Interviewer: The target is a cytidine deaminase from the Terrabacteria group: MLLDAARTAATHAYAPYSRFEVGAALSTPTGEVFTGCNVENASFGETICAERVAVTTMVAAGHRSIDAIAVVGSTDPCWPCGACRQVLAEFGCRRVIVDGPEGPMEMEFTDLLPHAFGGPA

The starting antibody Fv, numbered sequentially along each chain, is: VH: EVQLVESGPALVKPTQTLTLTCSFSGFSLSTDPLLVSWIRQPPGKALEWLALITSVGDIEYITYSSSLKTRLTISKDTSKSQVVLTMTNMDPVDTATYYCARVRYLSGIKSIYIDLWGRGTLVTVSS VL: QPVLTQPPSASGTPGQRVTISCSGSSSNIGSNYVSWYQQVPGTAPKLLIYGNSKRPSGVPDRFSGSKSATSASLAISGLQSEDEADYYCAAWDSSDSDSTVFGGGTKLTVL

In silico complex, binder last:
Amino acid sequence: MLLDAARTAATHAYAPYSRFEVGAALSTPTGEVFTGCNVENASFGETICAERVAVTTMVAAGHRSIDAIAVVGSTDPCWPCGACRQVLAEFGCRRVIVDGPEGPMEMEFTDLLPHAFGGPA
Amino acid sequence: EVQLVESGPALVKPTQTLTLTCSFSGFSLSTDPLLVSWIRQPPGKALEWLALITSVGDIEYITYSSSLKTRLTISKDTSKSQVVLTMTNMDPVDTATYYCARVRYLSGIKSIYIDLWGRGTLVTVSS
Amino acid sequence: QPVLTQPPSASGTPGQRVTISCSGSSSNIGSNYVSWYQQVPGTAPKLLIYGNSKRPSGVPDRFSGSKSATSASLAISGLQSEDEADYYCAAWDSSDSDSTVFGGGTKLTVL
């Protein structure tokens, strides 16, 4: 479910500098789904990762809590990077789902970032 | 084999303009994306970043060292598979080995690194 | 003036583990991934570590990298005489400079 939404979102990615198209789909505890894809920029500091696009879309729609997020790459499966893990932690992300070499893989978020800085108590 | 080769004058007089060319072999500058940087190293001293050119299709983005920005120009010539650096008003303190370098960008994490360095060209600024 | 701070020198004997530190700020190492370059005297630098801890093909696994907060570390285990070189850390700086910043370099001597 979330992985399919993430795969669809990845097809819209703008990634001419790395050639890695990434998609993300998150769900809220009440079942809303928000998607994003990476949007690269020639000025690298302006690049926005797929997870952040999904999170900012969620917040702009008035939601502030993440239940799960699925992340897929077009050529490589990928777990969220350290910076994106901290963004997900801010909004209480509980589960992360990725495409693995033998099918979907799921992990509790605390196993991915066991020593996260800050965020809601 | 993929190589970057710097070329230019070995000796430049103070106040003259330095022009350095980075030539590519084993790959094409028409291949998107293009990310090329210039770095220099004075004898016995640390590496100093000078400039980066990034391009995809018709989009170009260029950044320069803030301290040298008014003296530097970087450009590409796709037809010759070259990137060119120009540095005005050369001074003896600019004596250094100048490197061109291929830059990689790792998707989604803002990881930017140099995977291939040219062999370098020594430029001496002296009267 | 290098933006990233490295010790100017380090030393060890063959077989030992040596660690080279690299200290930066929130705008560079704190926000961006670190790379390390090895420079044997008289030669161009060579990529040793990228993405904080990844080794390119051909780099021995006795070289390892890590990052914590605004600092990074290069570790060389099983030190060998050919490891005698200068080592530079680098990171993209996300401040108004929008550039790569280097450390001042560490000269490693194998005793």

Designer: All structures and effects on binding here are computed estimates, untested by experiment.

Interviewer: What happens with VH Asp32Asn, Leu35Met and Tyr105Arg together?

Designer: The modelled interface deteriorates. Originally, VH Asp32 makes a backbone hydrogen bond with target Arg19, and VH Leu35 rests on target Phe44. VH Tyr105 lies against target Tyr17, Glu40, Phe44 and Thr47, hydrogen-bonding to the last. The mutant has no reliable placement, and no single change can be blamed. The starting design remains the reference.

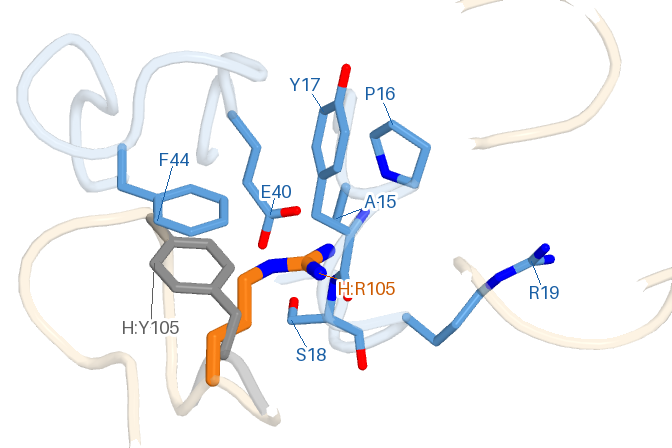
VH Tyr105Arg, overlaid on the earlier pose near target Tyr17, Glu40 and Phe44, with the old side chain gray, the new one orange and target residues blue. Only one of the repeated predictions is pictured each time, with dashes for its possible hydrogen bonds; the text follows the consensus of the predictions, so the two can differ.

Interviewer: And VH Lys110Tyr, in CDR-H3?

Designer: This mutant is less likely to bind, by the model. The lysine has no lasting target contact and the mutant's pose is uncertain, so contacts don't explain the result.

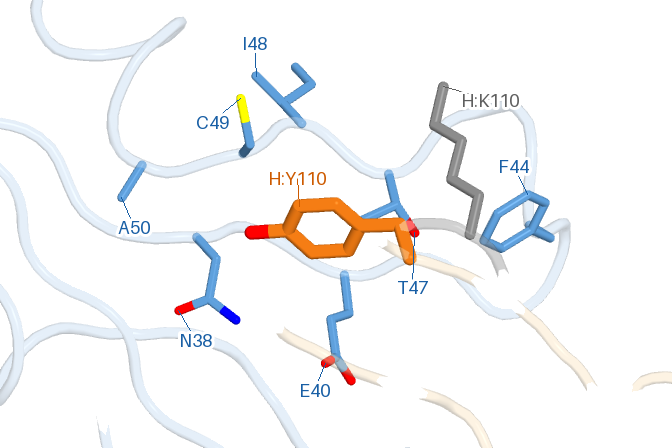
VH Lys110Tyr with target Asn38, Phe44 and Thr47.

Interviewer: What about VH Tyr105Leu alone?

Designer: It is predicted to destabilize the complex, and no dependable pose emerges. Leucine lacks both the hydroxyl that bonds to target Thr47 and the flat ring that lies against target Tyr17 and Phe44. Either loss could matter.

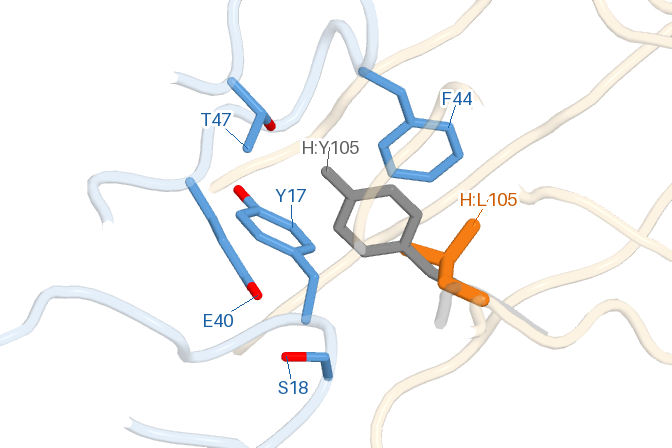
VH Tyr105Leu, overlaid on the earlier pose, with target Tyr17, Phe44 and Thr47.

Interviewer: Suppose VH Tyr105Phe comes with VH Ile109Asp and VL Tyr33Ser?

Designer: The modelled interface improves, making this the reference. VH Phe105 keeps the tyrosine's packing partners and adds target Ser18, while giving up the hydrogen bond. That suggests the ring matters more than the hydroxyl. VH 109 grazes target Cys81 before and after, and VL 33 loses its faint contact with target Cys81 and Gly82. VH Leu52 also replaces VH Thr54 against target Phe44. The credit belongs to the set.

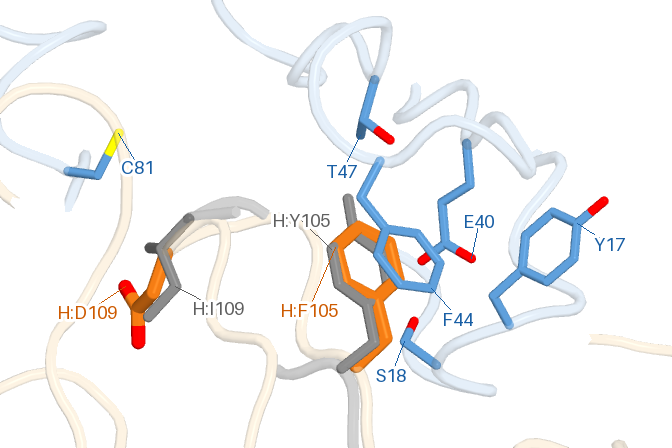
VH Tyr105Phe and Ile109Asp with target Tyr17, Ser18, Phe44 and Cys81.

Interviewer: How does another ring fare, with VH Phe105His?

Designer: Binding becomes less likely, by the model. Phenylalanine's fit around target Tyr17 and Phe44 gives way to an uncertain pose. Histidine is smaller and more polar, so aromaticity alone seems insufficient.

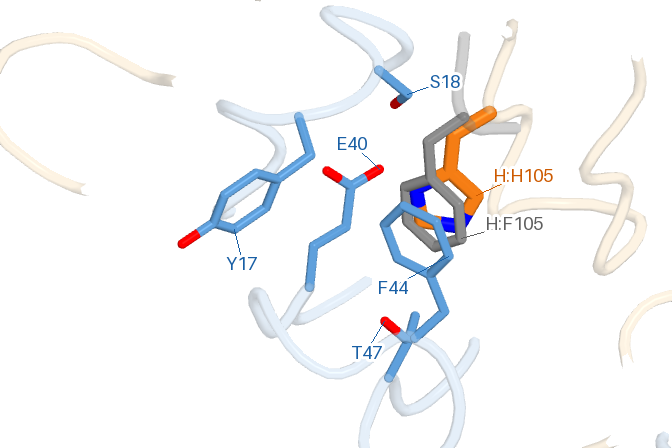
VH Phe105His with target Tyr17, Glu40 and Phe44.

Interviewer: What does VH Thr54Arg do in CDR-H2?

Designer: The modelled interface holds about level, so the reference stays. Threonine touches target Tyr17, whereas arginine lies against target Phe44 and hydrogen-bonds to the backbone of target Ala42. VH Tyr61 meanwhile gains target Tyr17 and loses Ser43. The exchanges appear to cancel.

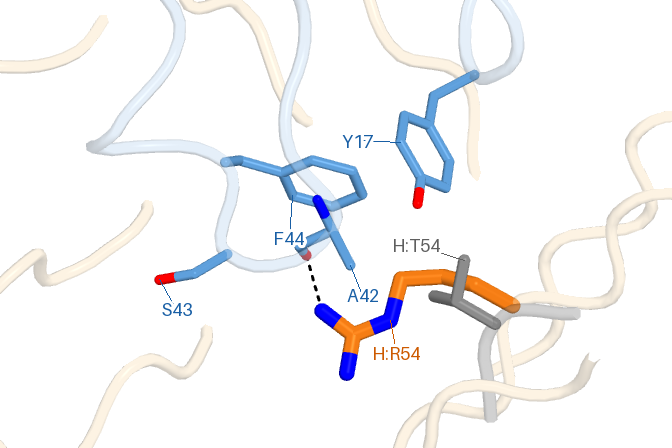
VH Thr54Arg with target Tyr17, Ala42 and Phe44.

Interviewer: And VL Asp98Leu, in CDR-L3?

Designer: The complex is predicted to be destabilized. The aspartate hydrogen-bonds to target Ser43, which a leucine side chain cannot do. The mutant's placement is unreliable, but losing that polar partner is a plausible cause.

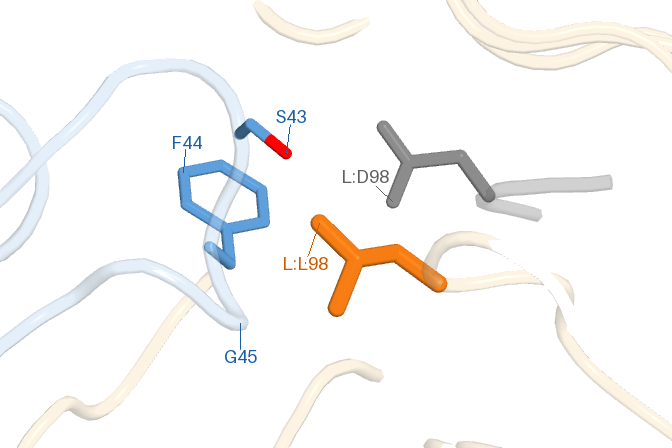
VL Asp98Leu with target Ser43, Phe44 and Gly45.

Interviewer: What if VH Pro33Gln and Val56Met accompany VH Phe105His?

Designer: The modelled interface deteriorates sharply, with no trustworthy pose. In the reference, VH Pro33 sits against target Arg19, and VH Val56 against target Pro16 and Tyr17. The histidine is already unfavorable alone. Longer, flexible side chains along this target loop may add to the damage, though their effects can't be separated.

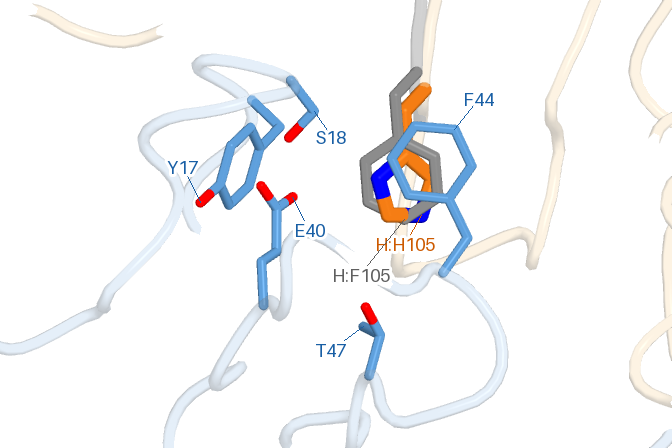
VH Phe105His with target Tyr17, Ser18 and Phe44.

Interviewer: What comes of VH Gly108Arg?

Designer: It is predicted to stabilize the complex and becomes the reference. Glycine only skims target Cys81. Arginine reaches target Phe20, Val22 and Cys78, forms a salt bridge with Glu51 and hydrogen-bonds to the Trp79 backbone. Its long stem suits nonpolar neighbors, and its charged tip finds polar partners. That apparently outweighs losing VH Asp32's salt bridge to target Arg19, VH Ser107's hydrogen bond to target Asn38 and VH Lys110's to the target Gly45 backbone.

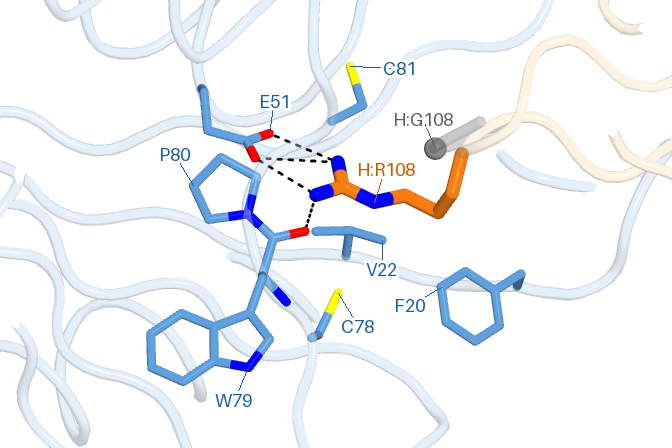
VH Gly108Arg with target Phe20, Val22, Glu51, Cys78 and Trp79.

Interviewer: How does VH Arg108Met compare?

Designer: By the model, it is less likely to bind, so arginine stays. Methionine still meets target Phe20, Val22 and Cys78, but the links to Glu51 and Trp79 vanish, and VH Ser107 regaining its bond to target Asn38 doesn't compensate. The charged, hydrogen-bonding tip therefore seems important.

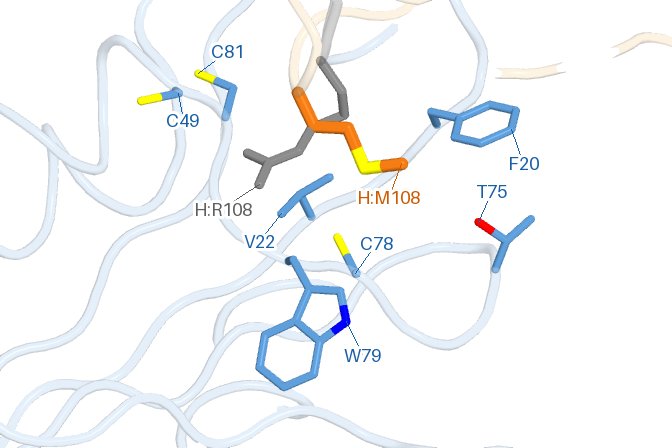
VH Arg108Met with target Phe20, Val22, Cys78 and Trp79.

Interviewer: And VH Lys110Met?

Designer: Here the modelled interface improves, and methionine is carried forward. Lysine just brushes target Ala83, while methionine settles against target Phe44. A flexible, uncharged chain probably suits that ring. Tyrosine's poor showing here in the starting design suggests that not just any large side chain will do.

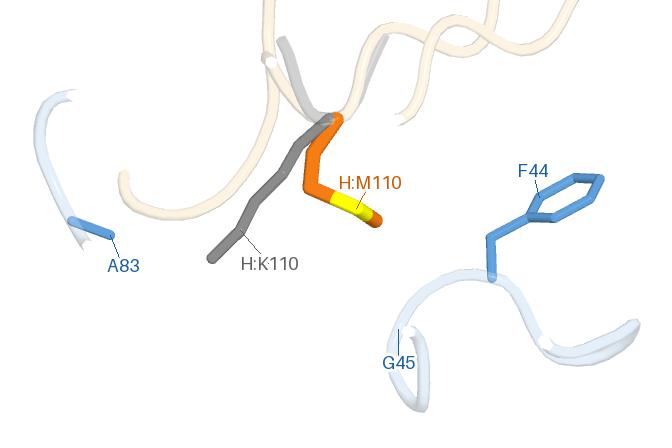
VH Lys110Met with target Phe44, Gly45 and Ala83.

Interviewer: What about its neighbor, with VH Asp109Asn?

Designer: Predicted stability is essentially unchanged, and the reference keeps aspartate. A marginal contact with target Cys81 disappears, and the negative charge seems to contribute little.

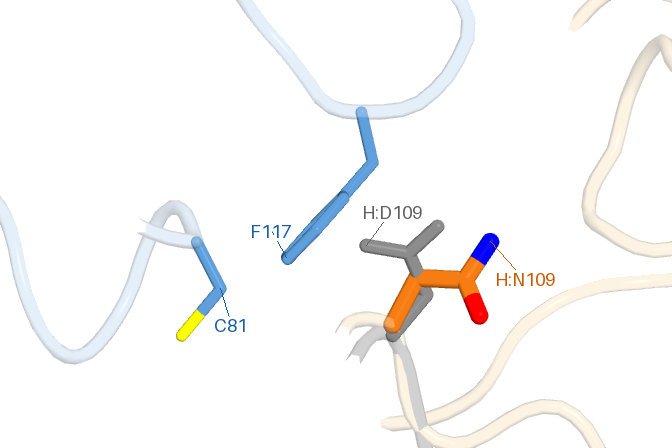
VH Asp109Asn with target Cys81 and Phe117.

Interviewer: What does VH Phe105Leu do in this background?

Designer: It is predicted to destabilize the complex severely. Phenylalanine here contacts target Tyr17, Glu40 and Phe44, and leucine keeps both aromatic partners but trades Glu40 for Ser18. That modest shift hardly explains so large a drop. With the earlier mutants, it suggests the site needs a broad, flat, mostly nonpolar ring.

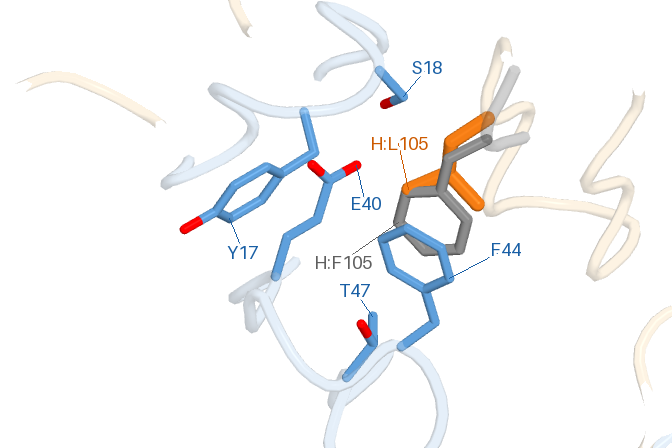
VH Phe105Leu with target Tyr17, Ser18, Glu40 and Phe44.

Interviewer: How about VH Thr31Val, Thr54Ser and Val103Ile together?

Designer: This mutant is more likely to bind, by the model, and takes over as the reference. VH 31 loses a backbone hydrogen bond with target Arg19. VH 54 goes from resting on target Tyr17 and Phe44 to scarcely reaching Tyr17, and VH 103 has no persistent target contact either way. The contacts don't account for the gain, and no change is isolated.

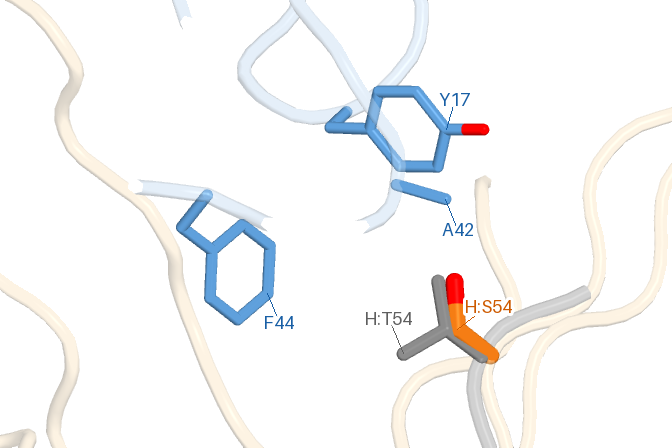
VH Thr54Ser with target Tyr17, Ala42 and Phe44.

Interviewer: And VH Val36Leu?

Designer: The modelled interface is about the same, so valine stays. Neither side chain engages the target, and the extra carbon appears to be tolerated.

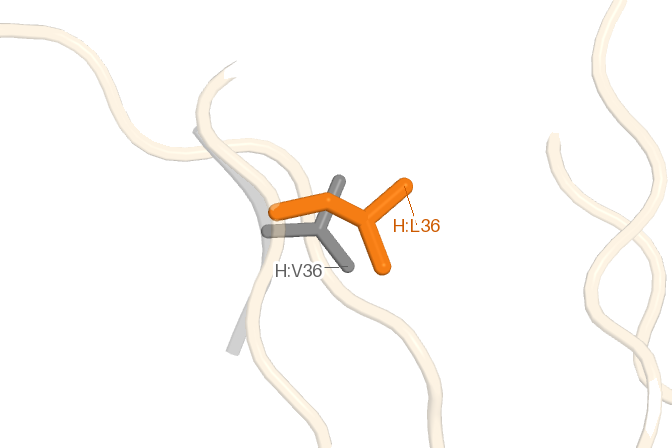
VH Val36Leu, with no target residue near enough to draw.

Interviewer: What follows from VH Ile112Leu with VL Trp92Leu and Asp98Tyr?

Designer: Binding becomes far less likely, by the model. VH 112 still touches target Phe44, but VL 92 no longer does. VL 98 swaps its hydrogen bond to target Ser43 for contact with target Gly45. VH Leu52 gains target Phe44 and VH Ser54 bonds to the target Ala42 backbone, without making up the loss. The VL changes are the likelier culprits, and the earlier VL Asp98Leu fits that reading.

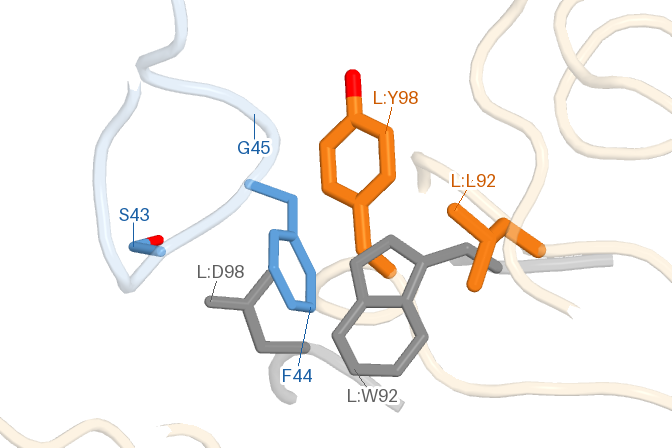
VL Asp98Tyr and Trp92Leu with target Ser43, Phe44 and Gly45.

Interviewer: And VH Ser107Glu and Met110Leu with VL Ser53Asn?

Designer: The modelled interface deteriorates greatly. VH Ser107 touches and hydrogen-bonds to target Glu40, whereas glutamate lies against target Thr47 and Cys49, perhaps repelled by Glu40's like charge. VH Leu110 loses methionine's contact with target Phe44, and VL 53 makes no stable target contact in either form. VH Ser54 gains a bond to the target Ala42 backbone. Both VH changes could contribute to the decline.

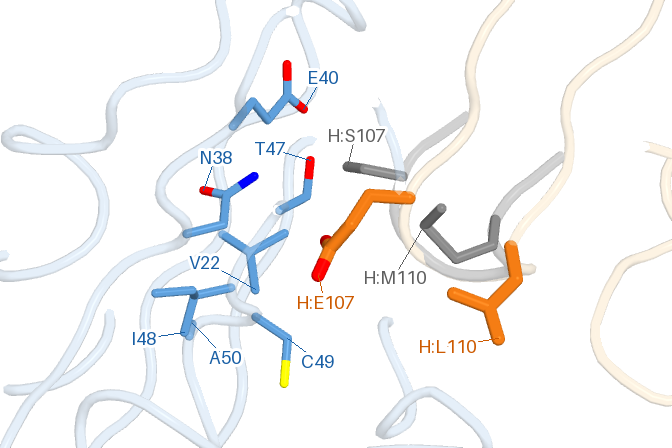
VH Ser107Glu and Met110Leu with target Glu40, Thr47 and Cys49.

Interviewer: Which design comes out best overall?

Designer: The one carrying VH Thr31Val, Thr54Ser, Val103Ile, Tyr105Phe, Gly108Arg, Ile109Asp and Lys110Met, plus VL Tyr33Ser. By the model, it is far more likely to bind than the starting design, and its interface is predicted with confidence.

Its sequence is: VH: EVQLVESGPALVKPTQTLTLTCSFSGFSLSVDPLLVSWIRQPPGKALEWLALISSVGDIEYITYSSSLKTRLTISKDTSKSQVVLTMTNMDPVDTATYYCARIRFLSRDMSIYIDLWGRGTLVTVSS VL: QPVLTQPPSASGTPGQRVTISCSGSSSNIGSNSVSWYQQVPGTAPKLLIYGNSKRPSGVPDRFSGSKSATSASLAISGLQSEDEADYYCAAWDSSDSDSTVFGGGTKLTVL

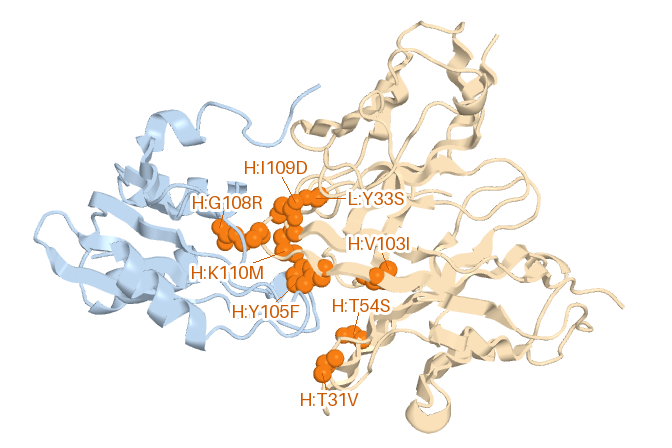
The whole final complex, with the target pale blue, the binder pale orange and side chains that differ from the start as orange spheres.

Interviewer: So what does this target want from a binder?

Designer: The predictions favor a nonpolar surround for target Phe44, supplied by VH Leu35, Phe105, Met110 and Ile112 and VL Trp92. VH Phe105 also spans to target Tyr17, where compact VH Pro33 and Val56 sit, and VH Tyr61 covers target Ala42 and Ser43. They favor a long, positive side chain at VH 108 reaching target Glu51 and the Trp79 backbone, and small hydrogen-bonding partners at VH 107 for target Glu40 and VL 98 for target Ser43.

They disfavor leucine or histidine at VH 105, methionine in place of VH Arg108, tyrosine at VH 110 and leucine at VL 98. More tentatively, since those changes come in groups, they argue against shrinking VL Trp92 or placing an acid at VH 107.